The target, a DUF1027 domain-containing protein from Mollicutes, had the sequence: MIEIGNKKFEIVKDYRDGFDEEVFTKKYTGTLDKYNVIVGDISSNLLRLKGFTTKGNKRSSKHVNAIPDYLNEACNYNCPYFIVKRVSD

The starting binder, an antibody Fv, had the heavy and light sequences: VH: EVQLVESGGGLVQPGGSLRLSCAASGFTLTVQEYHWVRQAPGKGLEWVAYIFADIEITSYADSVKGRFTISADTSKNTAYLQMNSLRAEDTAVYYCARANHNSGEKSDSPFIDPMHYWGQGTLVTVSS VL: DIQMTQSPSSLSASVGDRVTITCRASQSIYNELAWYQQKPGKAPKLLIYSASTLQSGVPSRFSGSRSGTDFTLTISSLQPEDFATYYCQQNLEAPLTFGQGTKVEIK

Backbone model:
């Protein structure tokens, strides 16, 4: 269970030790508040966060169905990454 | 102890519909990733669909896109396959399979895990 | 899409024989390959994942190896319960794809 303010997150995937709570908390910005799934990847030796939603148009680049393609493009094999979901309000 | 049980198979006419269920029990796993895999009589295995239920990611084989819909109810530990516009070539035993990982666990596997657990299968026959 | 070409399609062997089954990927899949065993009328059973990691409860006579895009399942000393059909599968990316299967029969 990860907390940022009143927001709580659960790790659903942590590939090759991609997740670090201090780094995640530091990189988190309010622009991610509207998303309920967050992907982090370390493809350029820096953590990058990208938000996704389970709602709306399933063909949108912001929908969770875009995550596999995003990871293929952004995260080469063995690139550490993680996926967290927001679990409570 | 751990068990996957498929149901909902049967005989249906071309163009018809069926809904398959996969009930999971005895699992202590917190993450719910399901696959449907089918096997036509005397043939090999063909992957059909995938759902990462916790974050609602879905993916389909080209042969079923637009006709089949995978879904899950995580509170019931159950996955579903809605099959519409059925064709004779959809005749097969349909297996449900599940990945073996938990939330918060470190993983050396990429995004899609292998199929650790399998049900016994349910037969779908599409014939006039 | 990644195609998996499995060979041979069938083989005949005696108890105690060393059996080798080969699977070739159409592109690099790194170590993301699994081997399954299926007996008639039964669901498949996972034997090996990550190309060479033995699934819990699987006998040590089963082993897997990789050379580039070529993958091998070896049974070092075939037992009566090993007569079955074997499938490889890549799990690098969707659509997940299986090899055509190799039926291992009693000689």
């Amino acid at each position: 269970m990860i907390e940022i303010g009143n927001k709580k997150f659960e790790i659903v995937k942590d590939y090759r030790d991609g997740f670090d709570e201090e780094v995640f908390t530091k990189k988190y910005t309010g622009t991610l508040d509207k998303y309920n799934v967050i992907v982090g990847d370390i493809s350029s030796n820096l953590l990058r966060l990208k938000g996704f939603t389970t709602k709306g148009n399933k063909r949108s680049s912001k929908h969770v169905n875009a995550i596999p393609d995003y990871l293929n493009e952004a995260c080469n094999y063995n690139c550490p990454y993680f996926i967290v979901k927001r679990v409570s309000d | 102890e751990v068990q996957l049980v498929e149901s909902g198979g049967g005989l249906v006419q071309p163009g018809g519909s069926l809904r398959l269920s996969c009930a999971a029990s005895g699992f202590t796993l917190t993450v719910q990733e399901y696959h449907w895999v089918r096997q036509a009589p005397g043939k090999g295995l063909e992957w059909v669909a995938y759902i990462f239920a916790d974050i609602e990611i879905t993916s389909y084989a080209d042969s079923v896109k637009g006709r089949f819909t995978i879904s899950a109810d995580t509170s019931k530990n159950t996955a579903y396959l809605q099959m519409n516009s059925l064709r004779a070539e959809d005749t097969a035993v349909y297996y449900c399979a599940r990945a073996n990982h938990n939330s918060g666990e470190k993983s050396d596997s990429p995004f899609i895990d292998p199929m650790h657990y399998w049900g016994q299968g349910t037969l779908v026959t599409v014939s006039s | 899409d990644i195609q998996m070409t499995q060979s041979p399609s069938s083989l005949s062997a005696s108890v105690g024989d060393r059996v080798t089954i080969t699977c070739r990927a159409s592109q690099s899949i790194y170590n993301e390959l699994a081997w399954y065993q299926q007996k008639p009328g039964k669901a498949p059973k996972l034997l090996i994942y990550s190309a060479s990691t033995l699934q819990s409860g699987v006998p040590s006579r089963f082993s897997g190896s990789r050379s580039g895009t070529d993958f091998t399942l070896t049974i070092s000393s075939l037992q009566p319960e090993d007569f079955a059909t074997y499938y490889c599968q890549q799990n690098l990316e969707a659509p997940l794809t299986f090899g055509q299967g190799t039926k291992v029969e009693i000689k």

The site spanned target strands (including Val12, Lys13, Tyr81 and Ile83), a helical stretch from Val64 to Asn72, and loops bearing Asp17, Thr54 and Tyr77. Heavy CDR-H2 and CDR-H3 lay against the strands and helical stretch, while light CDR-L1 met Tyr77. Numbering is sequential along each chain. All structures and outcomes here were computed, and none was measured in an assay.

## Heavy Thr58 to Ser

Changing heavy Thr58 to Ser in CDR-H2 gave no change in predicted binding. Both residues hydrogen-bonded to target Asn65 through their backbone, so the threonine methyl seemed dispensable. The starting design remained the running best.

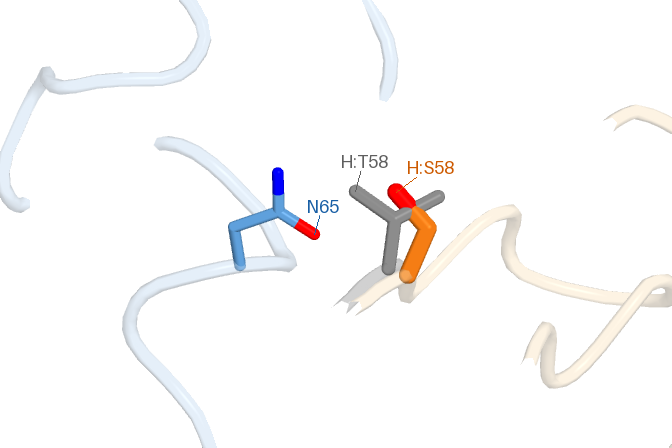
Heavy Thr58 to Ser beside target Asn65, with the old side chain gray, the new one orange and target residues blue. In every panel, a dashed line is a polar contact in that particular model; the text counts only contacts that most of the models share.

## Heavy Thr58 to Pro

In the calculations, heavy Thr58 to Pro appeared to compromise binding severely. The mutant could not be placed reliably on the target. Proline lacks an amide hydrogen and restricts the backbone, which may have disrupted the bond to target Asn65 that serine had preserved.

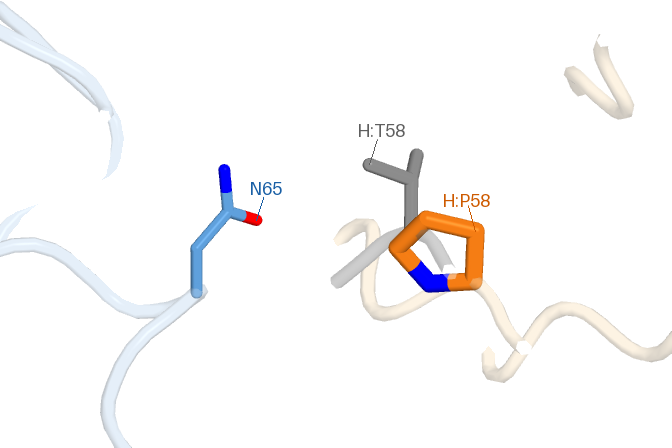
Heavy Thr58 to Pro beside target Asn65.

## Heavy Glu56 to Gln

Heavy Glu56 to Gln was judged neutral for modelled binding and was not kept. Either side chain rested against target Thr54, suggesting that this CDR-H2 contact did not need a negative charge.

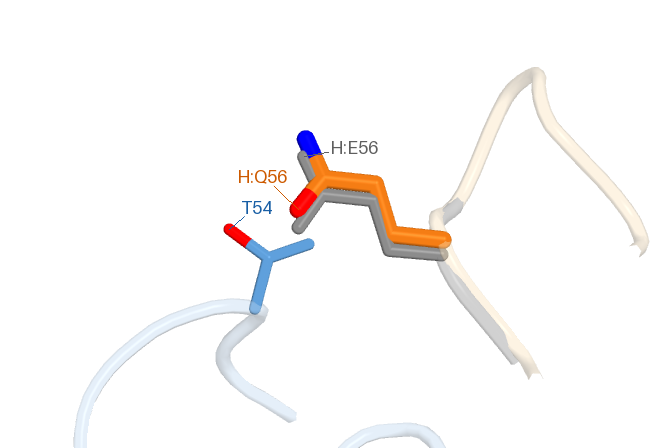
Heavy Glu56 to Gln beside target Thr54.

## Heavy Pro110 to Arg

Introducing heavy Pro110 to Arg in CDR-H3 led to much tighter predicted binding, and this mutant became the running best. Proline had offered only a backbone hydrogen bond to target Lys13. Arginine lay against target Tyr15 and Tyr77, hydrogen-bonded to Asn72 and the backbones of Leu71 and Cys75, and bonded to Tyr81 through its own backbone. A long, positively charged side chain suits aromatic rings and backbone carbonyls, which probably outweighed the backbone bonds lost at heavy Thr58 and Phe111.

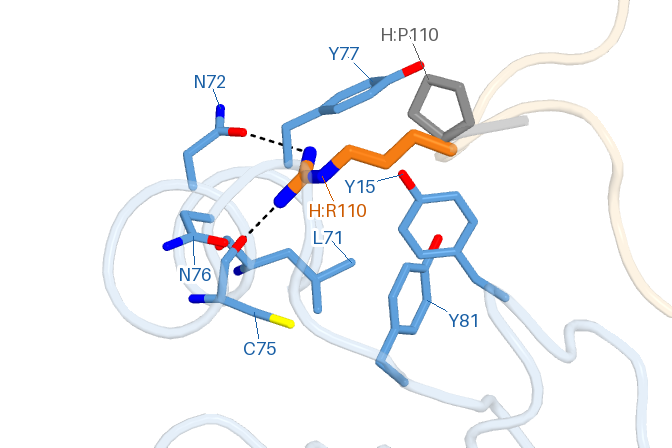
Heavy Pro110 to Arg among target Tyr15, Leu71, Asn72, Cys75, Tyr77 and Tyr81.

## Heavy Ser107 to Arg

Carrying heavy Ser107 to Arg, the binder was expected to be no different from the running best, which stayed in place. Serine's hydrogen bond to target Lys13 gave way to packing against that lysine, possibly offset by the nearness of like charges. The main-chain bond to target Asp14 persisted.

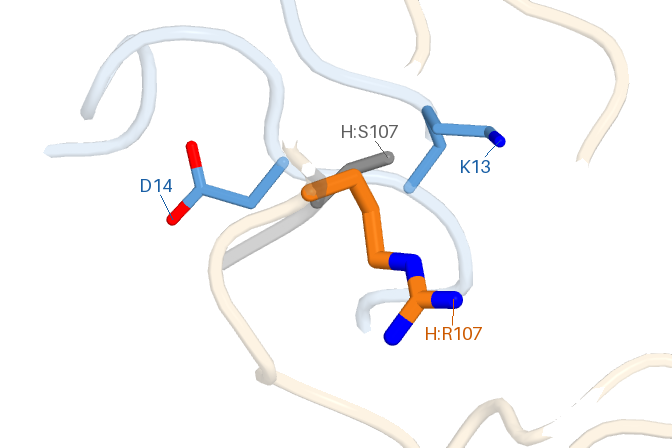
Heavy Ser107 to Arg beside target Lys13 and Asp14.

## Heavy Lys106 to Gly, light Tyr30 to Asp

Heavy Lys106 to Gly with light Tyr30 to Asp made a far worse predicted binder. Glycine gave up the salt bridge to target Asp17 and only grazed Asp14. Light Asp30 still touched target Tyr77, but light Glu32 lost its hold on that residue. Either change could have been responsible.

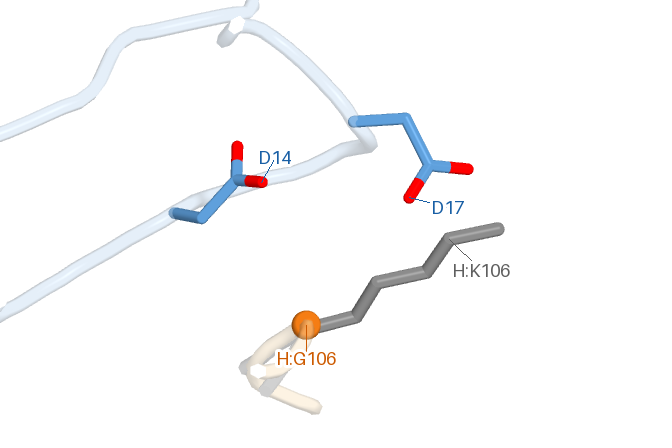
Heavy Lys106 to Gly near target Asp14 and Asp17.

## Heavy Phe52 to Met, light Tyr30 to Met

Heavy Phe52 to Met with light Tyr30 to Met appeared to compromise modelled binding badly. Heavy Met52 kept the contact with target Val12, whereas light Met30 shifted from target Tyr77 to Asn78. Light Glu32 and Leu92 also left Tyr77, making the light chain's lost grip a plausible cause, although the changes were not tested separately.

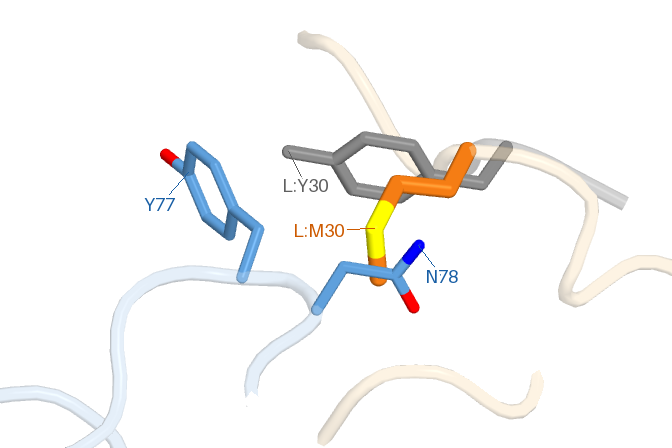
Light Tyr30 to Met near target Tyr77 and Asn78.

## Heavy Ile55 to Tyr, heavy Lys106 to Asn

Heavy Ile55 to Tyr with heavy Lys106 to Asn counted as a major loss for predicted binding. Isoleucine had sat on target Val37 and Ile83. Tyrosine kept Ile83 but traded Val37 for Val12, which heavy Phe52 no longer touched. Asparagine reduced the salt bridge with target Asp17 to a hydrogen bond. A poorer hydrophobic fit, the missing charge or both may have been the cause.

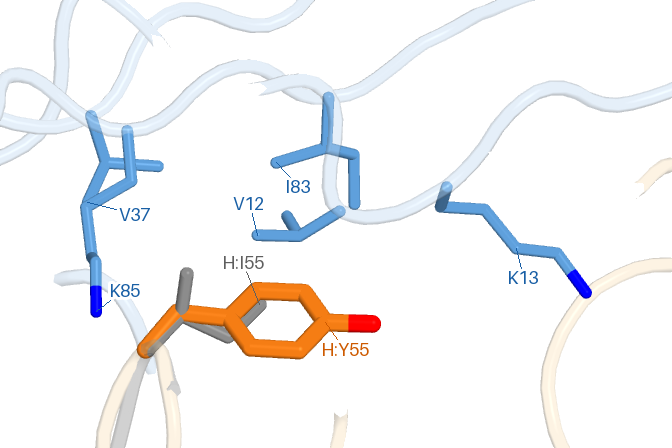
Heavy Ile55 to Tyr among target Val12, Lys13, Val37, Ile83 and Lys85.

## Heavy Glu105 to Asp, heavy Ser109 to Asn

With heavy Glu105 to Asp and heavy Ser109 to Asn introduced, predicted binding became far looser, and no dependable pose emerged. The glutamate had only brushed target Asp14, and the serine Lys13 and Tyr15, so contacts did not explain the result. The shape of CDR-H3 may have been disturbed.

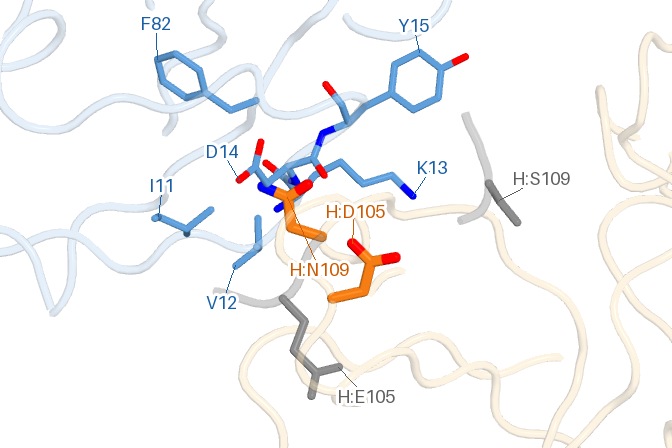
Heavy Glu105 to Asp and Ser109 to Asn, laid onto the earlier design's pose near target Val12, Lys13, Asp14 and Tyr15.

## Heavy Asp54 to Trp, heavy Ser103 to Arg

Carrying heavy Asp54 to Trp and heavy Ser103 to Arg, the binder was predicted to be stronger than the running best, and replaced it. Aspartate had lain against the nonpolar target Val12, a poor partner for a charge. Tryptophan instead made a backbone hydrogen bond to target Lys85, while heavy Ile55 took over Val12 and heavy Thr58 regained Asn65. Arginine gave up serine's bond to the target Ile11 backbone and found no consistent partner in this model. The CDR-H2 rearrangement may have helped, but neither change could be credited alone.

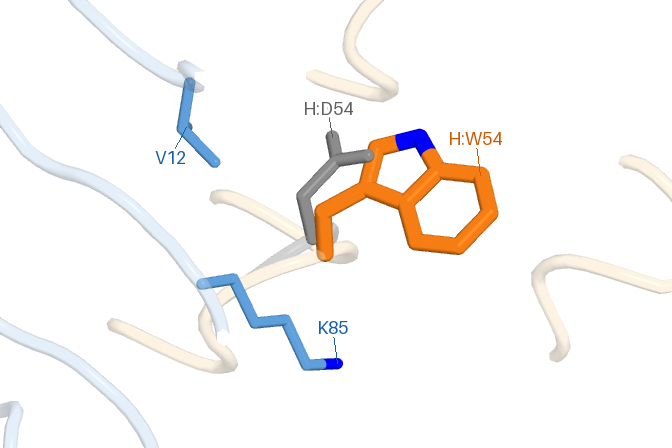
Heavy Asp54 to Trp near target Val12 and Lys85.

## Heavy Ile57 to Leu, heavy Phe111 to Leu

Heavy Ile57 to Leu with heavy Phe111 to Leu gave a better predicted binder, and both changes were carried forward. Heavy position 57 moved from target Val64 and Ile67 to Asn65 and Pro68. Heavy Leu111 kept Pro68 but lacked phenylalanine's contact with Leu71 and backbone bond to Lys13, which now bonded to the backbone of heavy Ser109. The leucines may have fitted better around Pro68, though their separate contributions were unresolved.

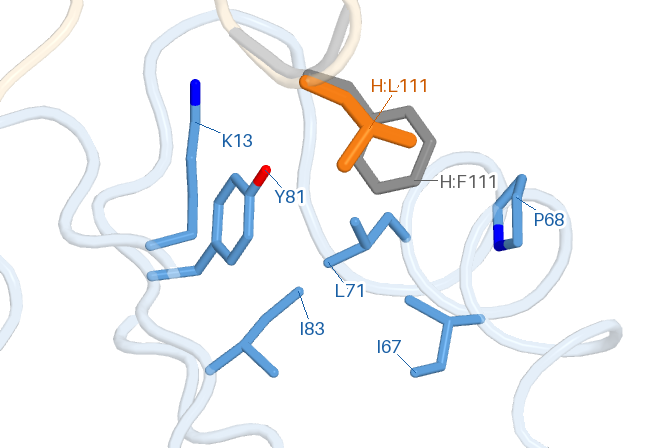
Heavy Phe111 to Leu near target Lys13, Pro68, Leu71, Tyr81 and Ile83.

## Heavy Gln32 to Trp, light Glu32 to Tyr

In the calculations, heavy Gln32 to Trp with light Glu32 to Tyr appeared to compromise binding. Tryptophan packed against target Val12, which glutamine had scarcely reached. Tyrosine still touched target Tyr77 but hydrogen-bonded to Tyr15 instead. Heavy Arg110 and light Leu92 lost Tyr77, and heavy Gly104 lost its main-chain bond to target Ile11, suggesting that the added bulk displaced useful contacts.

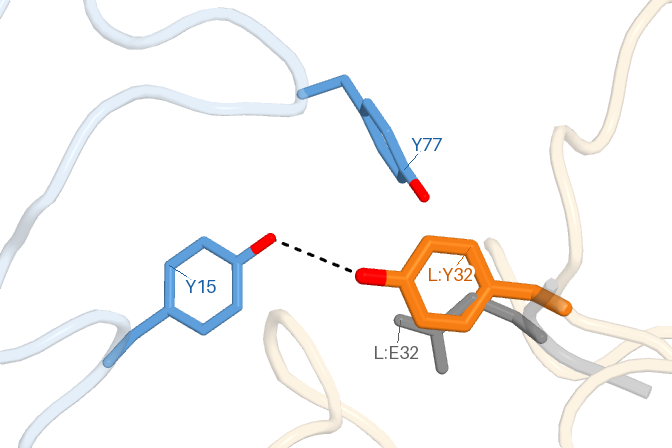
Light Glu32 to Tyr beside target Tyr15 and Tyr77.

## Heavy Arg110 to Lys

Heavy Arg110 to Lys was judged neutral for predicted binding, and arginine was retained. Lysine kept the packing on target Tyr15 and Tyr77 and the bonds to Cys75 and Tyr81, but not the contacts with Leu71 and Asn72. Length and positive charge therefore seemed to matter more than arginine's additional hydrogen bonds.

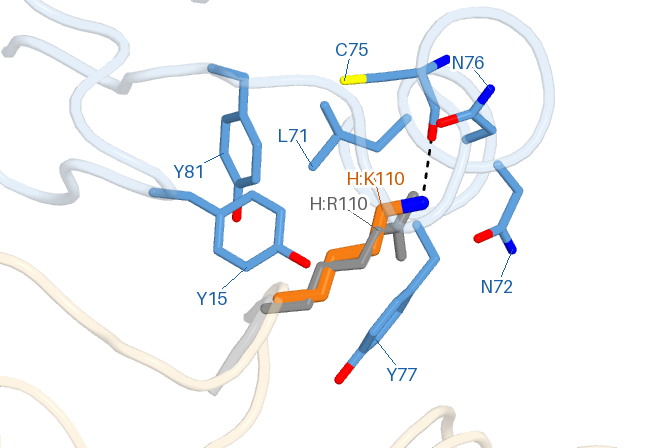
Heavy Arg110 to Lys among target Tyr15, Leu71, Asn72, Cys75, Tyr77 and Tyr81.

## Heavy Leu111 to Asn, light Glu93 to Tyr

Introducing heavy Leu111 to Asn and light Glu93 to Tyr produced much looser predicted binding, without a trustworthy pose. Leucine had covered target Pro68, a nonpolar surface ill suited to an amide. The CDR-L3 glutamate had only skimmed target Asn72, but a bulky tyrosine there might also have interfered.

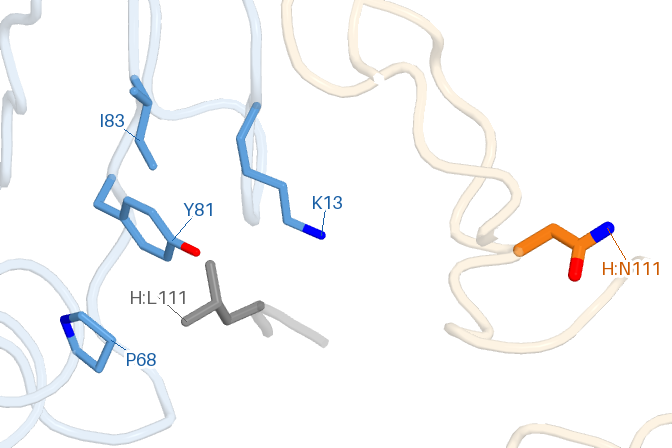
Heavy Leu111 to Asn, laid onto the earlier design's pose near target Lys13, Pro68, Tyr81 and Ile83.

## Heavy Leu111 to Ile, light Tyr30 to Ser

Carrying heavy Leu111 to Ile and light Tyr30 to Ser, the binder was expected to be weaker than the running best. Isoleucine kept target Pro68 and added Leu71 and a backbone bond to Lys13, while heavy Leu57 shifted from Asn65 to Val64 and Ile67. Serine still touched target Tyr77. These contacts offered no clear explanation, although losing the aromatic ring at light position 30 was one possibility.

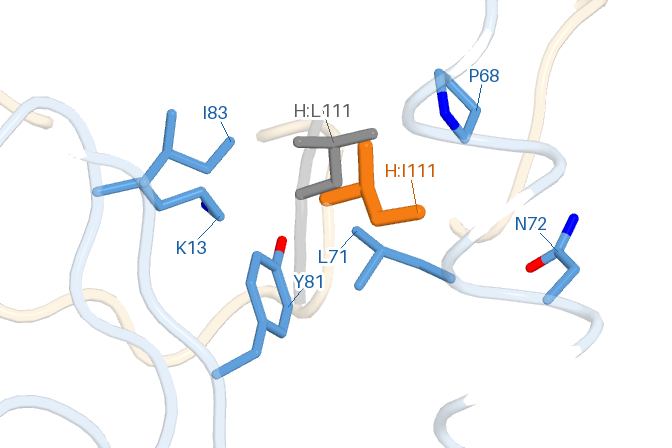
Heavy Leu111 to Ile near target Lys13, Pro68, Leu71, Tyr81 and Ile83.

## Heavy Leu57 to Tyr

Heavy Leu57 to Tyr made a far worse predicted binder. Tyrosine touched target Asn65 and Pro68 as leucine had, but heavy Thr58 lost its hydrogen bonds to Asn65 and heavy Ile55 left target Lys85. The larger ring probably unseated its CDR-H2 neighbours.

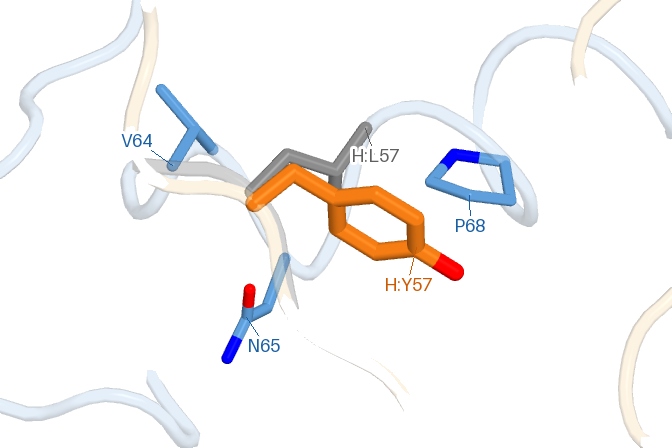
Heavy Leu57 to Tyr beside target Val64, Asn65 and Pro68.

## What the predictions favored

The best design carried heavy Asp54 to Trp, Ile57 to Leu, Ser103 to Arg, Pro110 to Arg and Phe111 to Leu. It was predicted to bind far better than the start, with a confidently modelled interface in which heavy Arg103 now formed a salt bridge with target Glu10.

Its sequences were: VH: EVQLVESGGGLVQPGGSLRLSCAASGFTLTVQEYHWVRQAPGKGLEWVAYIFAWIELTSYADSVKGRFTISADTSKNTAYLQMNSLRAEDTAVYYCARANHNRGEKSDSRLIDPMHYWGQGTLVTVSS VL: DIQMTQSPSSLSASVGDRVTITCRASQSIYNELAWYQQKPGKAPKLLIYSASTLQSGVPSRFSGSRSGTDFTLTISSLQPEDFATYYCQQNLEAPLTFGQGTKVEIK

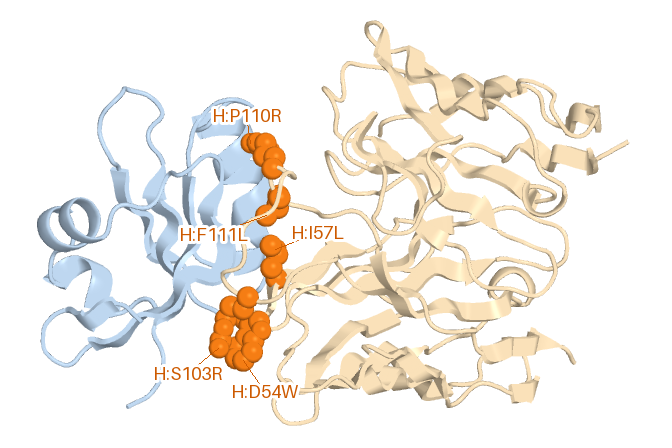
The final complex, with the target pale blue, the binder pale orange and side chains that differ from the start as orange spheres.

The predictions most clearly favored a long, positive side chain, Arg or Lys, at heavy 110, against target Tyr15 and Tyr77. They also favored aliphatic residues at heavy 55, over the target strands, and at heavy 57 and 111, around target Pro68. Heavy 58 accepted Thr or Ser, with its backbone bonding to target Asn65, while heavy 56 and 107 tolerated the changes tried. Evidence from paired changes alone supported Trp54 with Arg103 on the heavy chain, heavy Lys106 opposite target Asp17, and light Tyr30 and Glu32 on target Tyr77. The predictions argued against proline at heavy 58 and tyrosine at heavy 57 and, less certainly, against a polar residue at heavy 111, altering heavy Glu105 and Ser109 together, or loosening the light chain's hold on Tyr77.